# Side-chain requirements for a minibinder against a bacterial protein-tyrosine-phosphatase

The site considered here, on a bacterial protein-tyrosine-phosphatase, mixes greasy side chains with acidic, basic and neutral polar ones, spread over helices and loops. A binder must cover the nonpolar surface while offering partners to any polar groups it takes away from water. The candidate is a 64-residue minibinder that presents its second helix to the site.

Target sequence: MYDIHNHVLPQVDDGAKGLRQSIRMLETAIRQGITHVLCTPHANDRSNAQANALFQARMDELTSEVAKSHLPVELGLGSEIMFGVNMLEVLKQPFATLNGKGKYTLIEFPRQTPYDIIANVAKSVVRWGFTPVIAHHERYPLACRSTEQLTELRKIGCILTMDAGSLTGQFGLPMKRQARELLATGHIEVLTSDAHDDDKQNFCLAAARQEASAIVGSAVAEQLVLDAPRRIWNGDPWPEFKSL

Starting binder sequence: SELEERLKSLKRVLKRLKEILKESEERGGRLSKREREKVKSRILYIQFLIFETEREIEEERKKQ

Predicted complex (target, then binder):
């Protein structure tokens, strides 16, 4: 499996507190059958060349320890960008595109962001030459319930993702129910761990894949954790969305 | 220009939204926490549009 959204990079955000925890998190990922981990530390309007240098330094440290420990996992680097006033300038940074491919950018919003703002920001991102990957779409109550709105986001060019923990119950039963309903619409294209630790918010893709298989079938569940995130990892073209 | 008029309009909307938010945080404010978060989201979006519009004005100026 490919995981394209997590906070395993040590000592850069609210994720891994140090290199030892990063390794424990990756050991969990390996047990889940994850072979590719794209590190996506938080970025915002203040993230500049200094943040890029820090992310790269922590990436080099983690890559060295993975090699030293003989862990069977490949690492990539990107970021999870919070929508903000200066986001166009943040998108110029090397960390702004997933795995440095110049194509996919992982974006999150404040929880209460209305649909029309998400849609219009996504249109701007597409106009600037990127494909917007929307982090944990189930967390936006004003933008995750209308089938018409979900269809329109995909027509704009958005890739809608869901946290694995939402399906497994890491965030409670109300979120699990909402996540299952959203997944059943067929508009979620990628499952991601959003892992922050080696315990309560871990790499839980295998359990999420099982939950997803019961809702959308095993073939679609496999696309969500392998085929689709691999396209993003490689910087490959995304298939054109055709609504029925 | 149309871009400069758009910029002025956006700045006026931003000022009004900031006043609404400030009043809601004072005693006697009637917005819920959820409604205040929606206003904050709208402020961020208007600020983003101002930045984008200023960029477009600069690009048009360079073509002259």
């Amino acid at each position: 499996m490919y995981d394209i959204h997590n906070h395993v990079l040590p000592q850069v955000d609210d994720g891994a507190k140090g290199l030892r925890q990063s390794i424990r998190m990756l050991e969990t990922a390996i047990r889940q059958g994850i072979t590719h981990v794209l590190c996506t530390p938080h970025a915002n309007d203040r993230s500049n060349a200094q943040a890029n240098a820090l992310f790269q330094a922590r990436m080099d440290e983690l890559t060295s320890e993975v090699a030293k420990s003989h862990l069977p996992v490949e690492l990539g680097l990107g970021s999870e960008i919070m929508f903000g006033v200066n986001m166009l300038e943040v998108l110029k940074q090397p960390f702004a595109t997933l795995n440095g491919k110049g194509k996919y950018t992982l974006i999150e919003f404040p929880r209460q962001t209305p649909y029309d703002i998400i849609a219009n920001v996504a249109k701007s991102v597409v106009r600037w030459g990127f494909t917007p990957v929307i982090a944990h779409h189930e967390r936006y109550p004003l933008a995750c319930r209308s089938t018409e709105q979900l269809t329109e986001l995909r027509k704009i060019g958005c890739i809608l993702t869901m946290d694995a923990g939402s399906l497994t119950g890491q965030f409670g039963l109300p979120m699990k129910r909402q996540a299952r309903e959203l997944l059943a619409t067929g508009h979620i294209e990628v499952l991601t761990s959003d892992a922050h630790d080696d315990d309560k918010q871990n790499f839980c893709l295998a359990a999420a894949r099982q939950e997803a298989s019961a809702i959308v079938g095993s073939a679609v569940a496999e696309q969500l954790v392998l085929d689709a995130p691999r396209r993003i990892w490689n910087g490959d073209p995304w298939p054109e969305f055709k609504s029925l | 220009s149309e871009l400069e008029e758009r910029l002025k309009s956006l700045k006026r909307v931003l000022k009004r939204l900031k006043e609404i938010l400030k009043e809601s945080e004072e005693r006697g404010g009637r917005l819920s926490k959820r409604e205040r978060e929606k206003v904050k989201s709208r402020i961020l979006y208007i600020q983003f549009l101002i930045f984008e519009t200023e960029r477009e004005i600069e690009e048009e100026r360079k073509k002259q």

All structures are computed, and the effect of each change is inferred from those predictions, not measured. Each variant is compared with its parent, the best design up to that point. Residues numbered 83 and above belong to the target, and lower numbers to the binder.

At the start, the binder's L44, Y45 and F48 lie against a largely nonpolar patch formed by the target's F83, V85, I117, V121 and W128. Binder R42, E52 and R55 form salt bridges with target D116, R127 and E89, respectively.

## 1. S41K/R42N/F51Y

S41K/R42N/F51Y is predicted to reduce affinity sharply, and the starting design remains the parent. In that design, S41 grazes the target's loop from P110 to P114, R42 pairs with D116 and rests on I117, and F51 lies against E89. The variant cannot be placed on the target with confidence, so its contacts are unknown. Crowding the loop with lysine and removing the charge opposite D116 are both plausible causes, but the three changes cannot be separated.

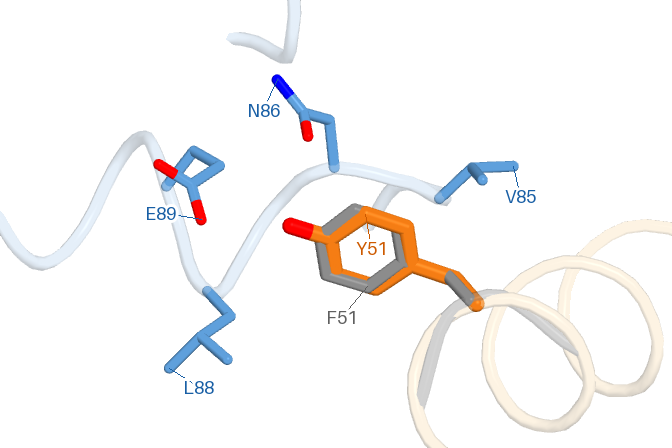
F51Y near target V85, N86, L88 and E89, with the variant laid onto the parent's pose, the old side chain in gray, the new one in orange and target residues in blue. Throughout, dashed lines are the polar contacts of just the one model drawn; the text follows the consensus of the predictions, so the two can differ.

## 2. E56Y

With E56Y, the modelled interface is likely better than the parent's. E56, on the second helix, has no persistent contact with the target, whereas Y56 hydrogen-bonds to R127. Glutamate might seem the natural partner for arginine, but tyrosine's longer, stiffer side chain apparently delivers an oxygen where it can be used. This single change is carried forward.

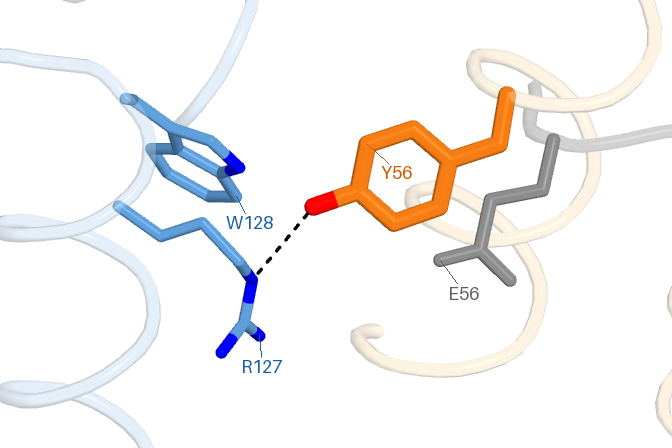
E56Y beside target R127 and W128.

## 3. R42I/F51N/E52P

R42I/F51N/E52P is a predicted regression from the parent and is set aside. I42 loses the D116 salt bridge and only brushes I117. N51 trades the ring's packing on N86, L88 and E89 for contact with V85 and a hydrogen bond to N86. P52 gives up the R127 salt bridge and hydrogen bonds to S124 and W128, and proline may also distort the helix. New contacts with Q112 and P114 from earlier in the helix do not appear to offset these losses.

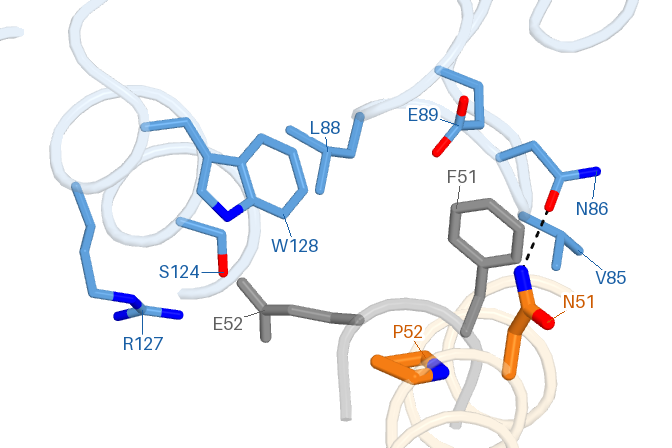
F51N and E52P with target V85, N86, L88, E89, S124, R127 and W128.

## 4. R6K/K38E/Q47K

According to the model, R6K/K38E/Q47K likely enhances binding, and all three changes enter the parent. Position 6, on the first helix, and position 38, on the second, have no lasting target contact before or after. K47 lies against V85 just as Q47 does. The contacts therefore do not explain the gain, and no one change can be credited.

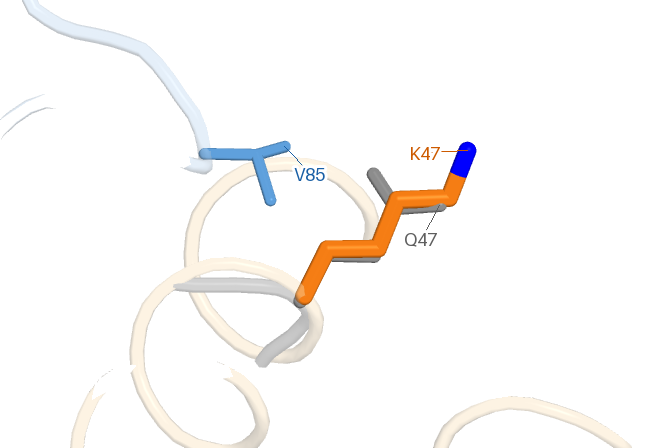
Q47K next to target V85.

## 5. R34D/S41V/R55H

The R34D/S41V/R55H variant, modelled with the target, is seemingly a stronger binder and becomes the parent. D34 touches Q112, where R34 has no regular partner. V41 packs against P110 and T113 in place of serine's contact with P114, and H55 retains the contact with L88 that R55 makes in the parent. Binder E37 also gains Q112, and E38 gains P114 and L142. Together, the changes appear to seat this end of the helix more closely against the loop. Compact, nonpolar valine suits a proline-containing surface, although its contribution is not isolated.

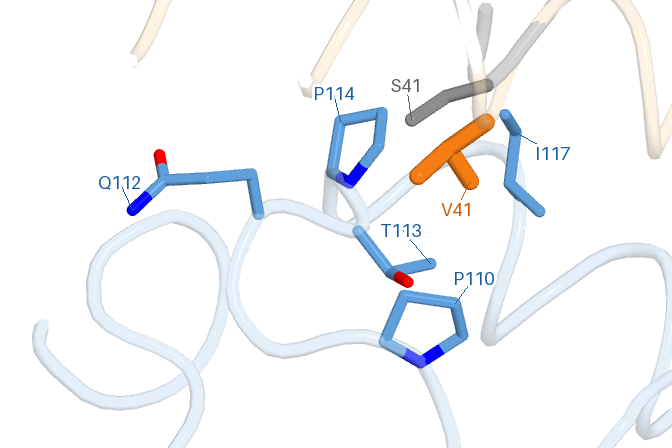
S41V with target P110, Q112, T113, P114 and I117.

## 6. I46Q

Predicted binding stays about level with I46Q, and the parent is kept. Although position 46 lies on the binding helix, neither side chain steadily engages the target, which probably explains the tolerance. The hydrogen bond from binder E52 to target W128 disappears without evident cost.

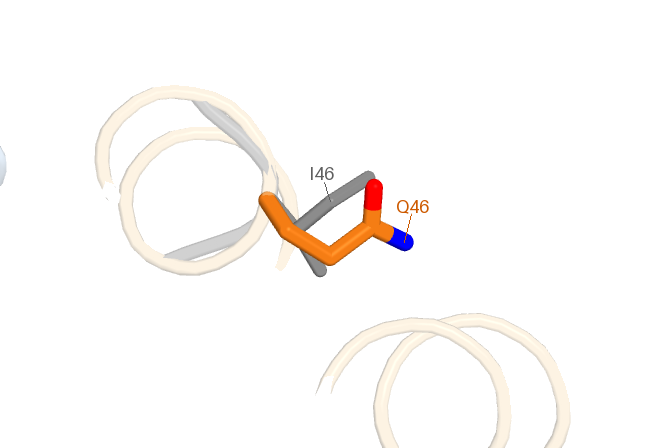
I46Q, with no target residue close enough to be drawn.

## 7. E38A/Y45F/F48Y

E38A/Y45F/F48Y is predicted to reduce affinity and is not retained. A38 loses glutamate's contacts with P114 and L142 and only skims Q112. F45 keeps tyrosine's packing but cannot hydrogen-bond to N120. Y48 gains V85 and a hydrogen bond to S124 while losing M87. Elsewhere, E37 gains a bond to the Q112 backbone and E52 loses its bond to W128. Moving a hydroxyl from one ring to the other may match the target's polarity less well, but the shortened residue 38 could also be responsible.

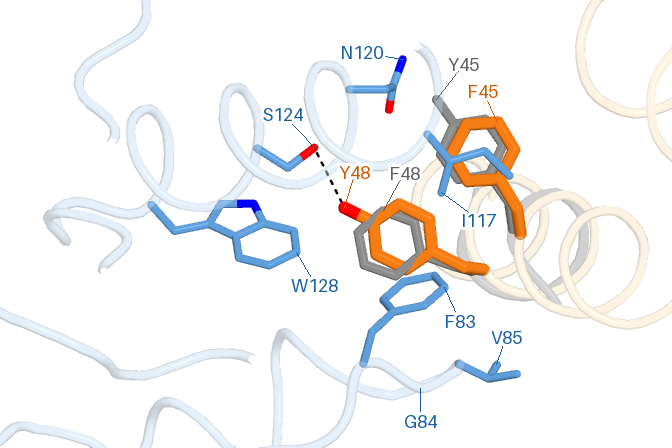
F48Y and Y45F among target F83, G84, V85, I117, N120, S124 and W128.

## 8. D34E/R42M/Y56F

For D34E/R42M/Y56F, the computed interface is likely worse, so the parent stands. E34 keeps the contact with Q112. M42, however, cannot pair with D116 and scarcely reaches I117, while F56 lacks the hydroxyl through which Y56 bonds to R127 and W128 in the parent. Nearby packing also shifts, with F48 moving off W128 toward V85 and L88. The result suggests that polar end groups matter at 42, 56 or both, since nonpolar side chains of broadly similar size do not stand in for them.

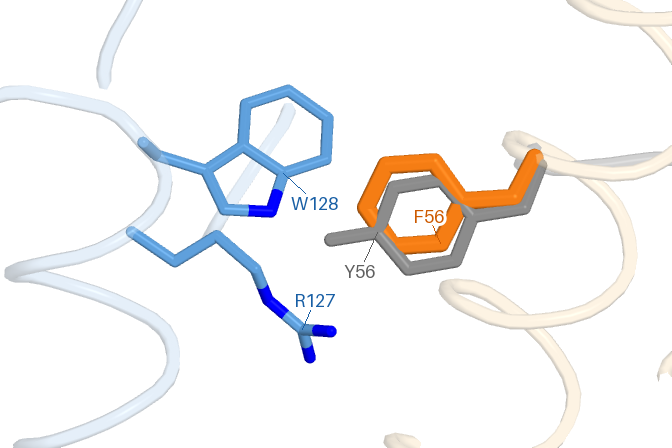
Y56F alongside target R127 and W128.

## 9. V41Q

V41Q represents a step back in predicted binding and is dropped. Glutamine keeps valine's contact with P110 but loses T113, and the contacts of binder D34 with Q112 and of E38 with L142 also vanish. This single change shows that position 41 matters in itself. A longer, polar side chain probably fits the loop less snugly and unsettles its neighbours.

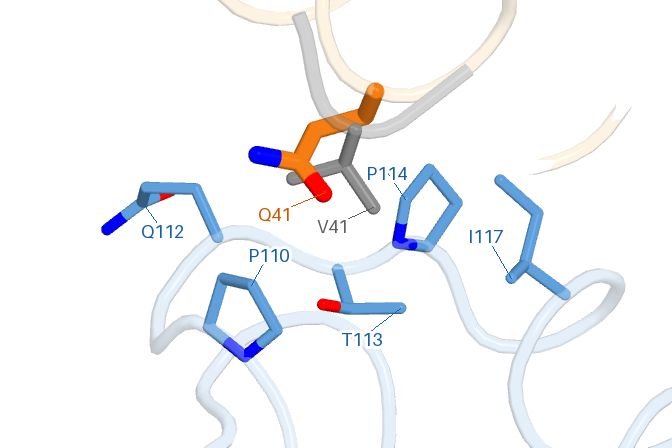
V41Q with target P110, Q112, T113, P114 and I117.

## 10. Y45W/F48Y/E52M

The model indicates that Y45W/F48Y/E52M likely diminishes binding by a wide margin, and the parent is unchanged. In the parent, Y45 and F48 cover the nonpolar centre of the site, while E52 bonds to S124, R127 and W128. No reliable binding arrangement emerges for the variant. Enlarging both rings may crowd the centre, and methionine cannot reproduce the salt bridge, but these explanations rest on chemistry alone.

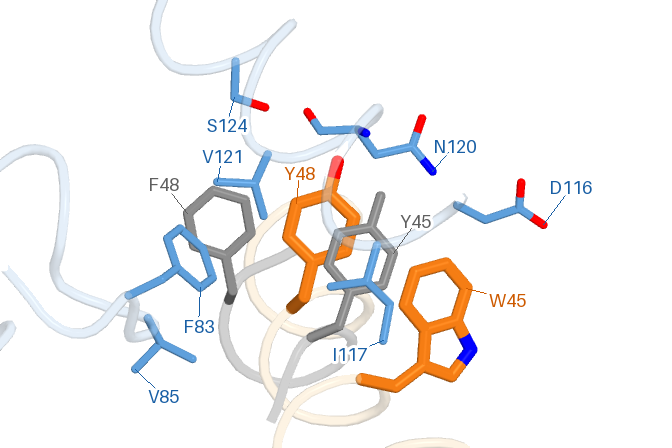
F48Y and Y45W with target F83, V85, D116, I117, N120, V121 and S124.

## 11. F51V

In the modelled complex, F51V seems no different as a binder and does not replace the parent. F51 touches V85, N86, L88 and E89, whereas V51 reaches only V85. The E52 bond to W128 is again lost. The ring's broad contact therefore appears to add little, perhaps because much of the surface it covers is polar. Touching many residues does not necessarily make a side chain important.

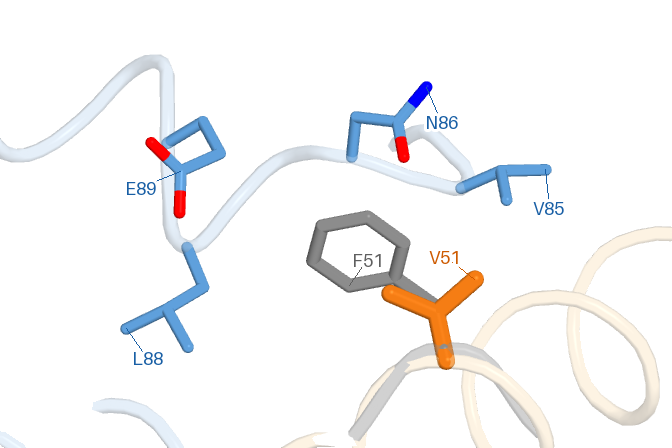
F51V near target V85, N86, L88 and E89.

## 12. R42F/L44M/F48W

Predicted binding drops steeply with R42F/L44M/F48W, and none of the changes is kept. F42 packs against P114 and I117 but forfeits the D116 salt bridge. M44 preserves leucine's contacts with F83 and G84, and W48 exchanges M87 for V85. E37 gains a bond to the Q112 backbone, while the F51 contact with N86 and the E52 bond to W128 are lost. Since nonpolar contact remains extensive, the missing charge pair and the bulkier ring at 48 are the more likely causes.

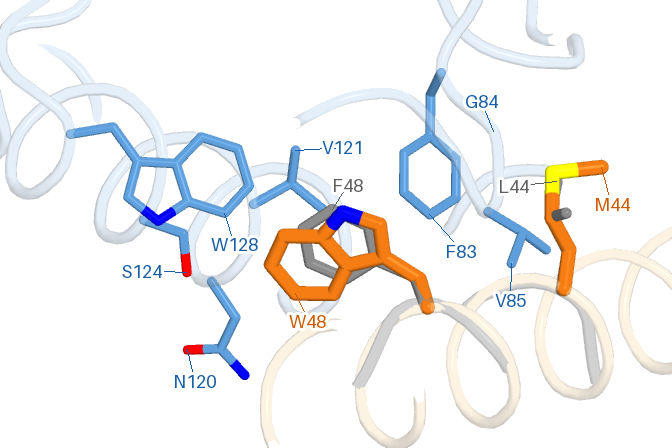
F48W and L44M among target F83, G84, V85, N120, V121, S124 and W128.

## 13. Y45H

Y45H is predicted to roughly preserve affinity, and the parent retains tyrosine. Histidine no longer reaches V121, but it still packs against F83, I117 and N120 and keeps the hydrogen bond to N120. A ring bearing a suitable polar group thus seems sufficient here, even when it is smaller.

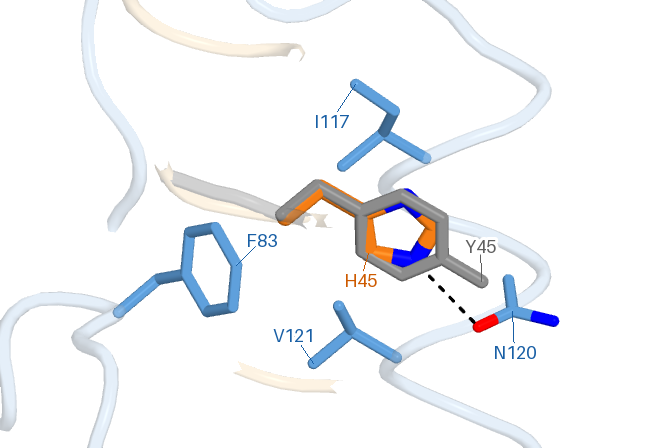
Y45H with target F83, I117, N120 and V121.

## 14. V41W/R42N/H55W

The interface computed for V41W/R42N/H55W is likely far worse than the parent's, and the variant is discarded. W41 spreads over P110, Q112, T113, P114 and I117, but binder D34 and E37 lose Q112, and E38 loses P114. N42 engages neither D116 nor I117. W55 keeps L88 and adds contact with K92 and a hydrogen bond to E89. The large ring at 41 may prop the helix away from the loop, compounding the loss of the salt bridge despite the new contacts.

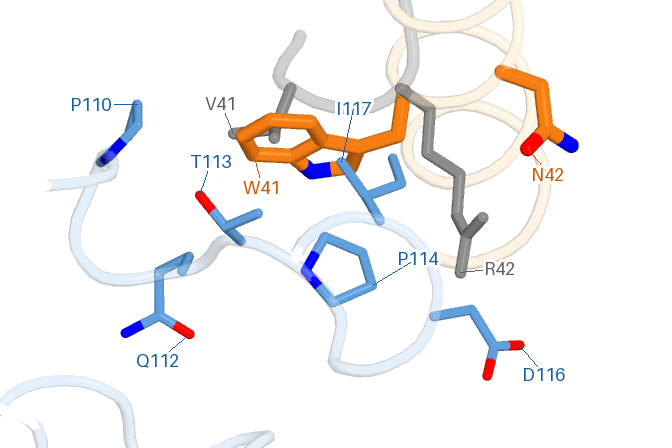
V41W and R42N with target P110, Q112, T113, P114, D116 and I117.

## 15. Y45F/K47Y/F48W

Y45F/K47Y/F48W is expected to bind less well than the parent and is not carried forward. F45 again lacks the N120 hydrogen bond, Y47 makes only slight contact with the V85 that lysine rests on, and W48 again trades M87 for V85. Binder R42, L44 and F51 lose their contacts with I117, G84 and N86, respectively. These scattered losses suggest that the extra bulk shifts the helix, although no single change is isolated.

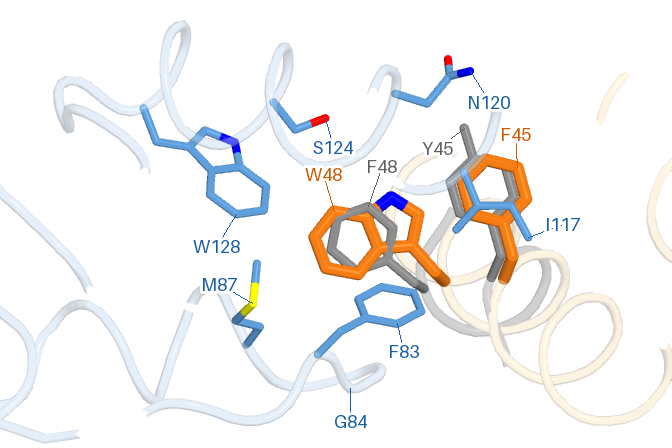
F48W and Y45F among target F83, G84, M87, I117, N120, S124 and W128.

## What the target favors

The best design is variant 5, which carries R6K/R34D/K38E/S41V/Q47K/R55H/E56Y relative to the start. It is predicted to bind far better than the starting design, and its interface is modelled with confidence.

Final binder sequence: SELEEKLKSLKRVLKRLKEILKESEERGGRLSKDEREEVKVRILYIKFLIFETEHYIEEERKKQ

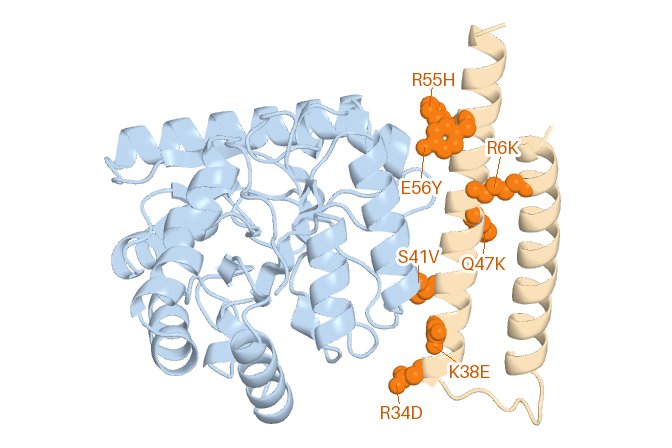
The final complex, with the target in pale blue, the binder in pale orange and side chains that differ from the start as orange spheres.

The predictions favor a helix with a nonpolar centre and well-placed polar partners on either side. At the centre, binder L44 covers target F83 and G84, and F48 sits among F83, M87, V121, S124 and W128. Position 45 appears to need a modest ring that can hydrogen-bond to N120, with tyrosine and histidine serving about equally.

Toward one end, the models favor compact valine at 41 against P110 and T113, supported by contacts from D34, E37 and E38, and arginine at 42 opposite D116. Toward the other, they favor glutamate at 52 for S124 and R127, and tyrosine at 56 for R127 and W128. Position 46 tolerates glutamine, and position 51 tolerates valine.

The predictions argue against long or bulky side chains at 41, larger rings at 48, phenylalanine or tryptophan at 45, and removal of the charge at 42 or 52. Of these warnings, only glutamine at 41 is tested alone, and the rest are inferred from combined changes. Throughout, added bulk and wider contact do not appear to make up for lost polar partners.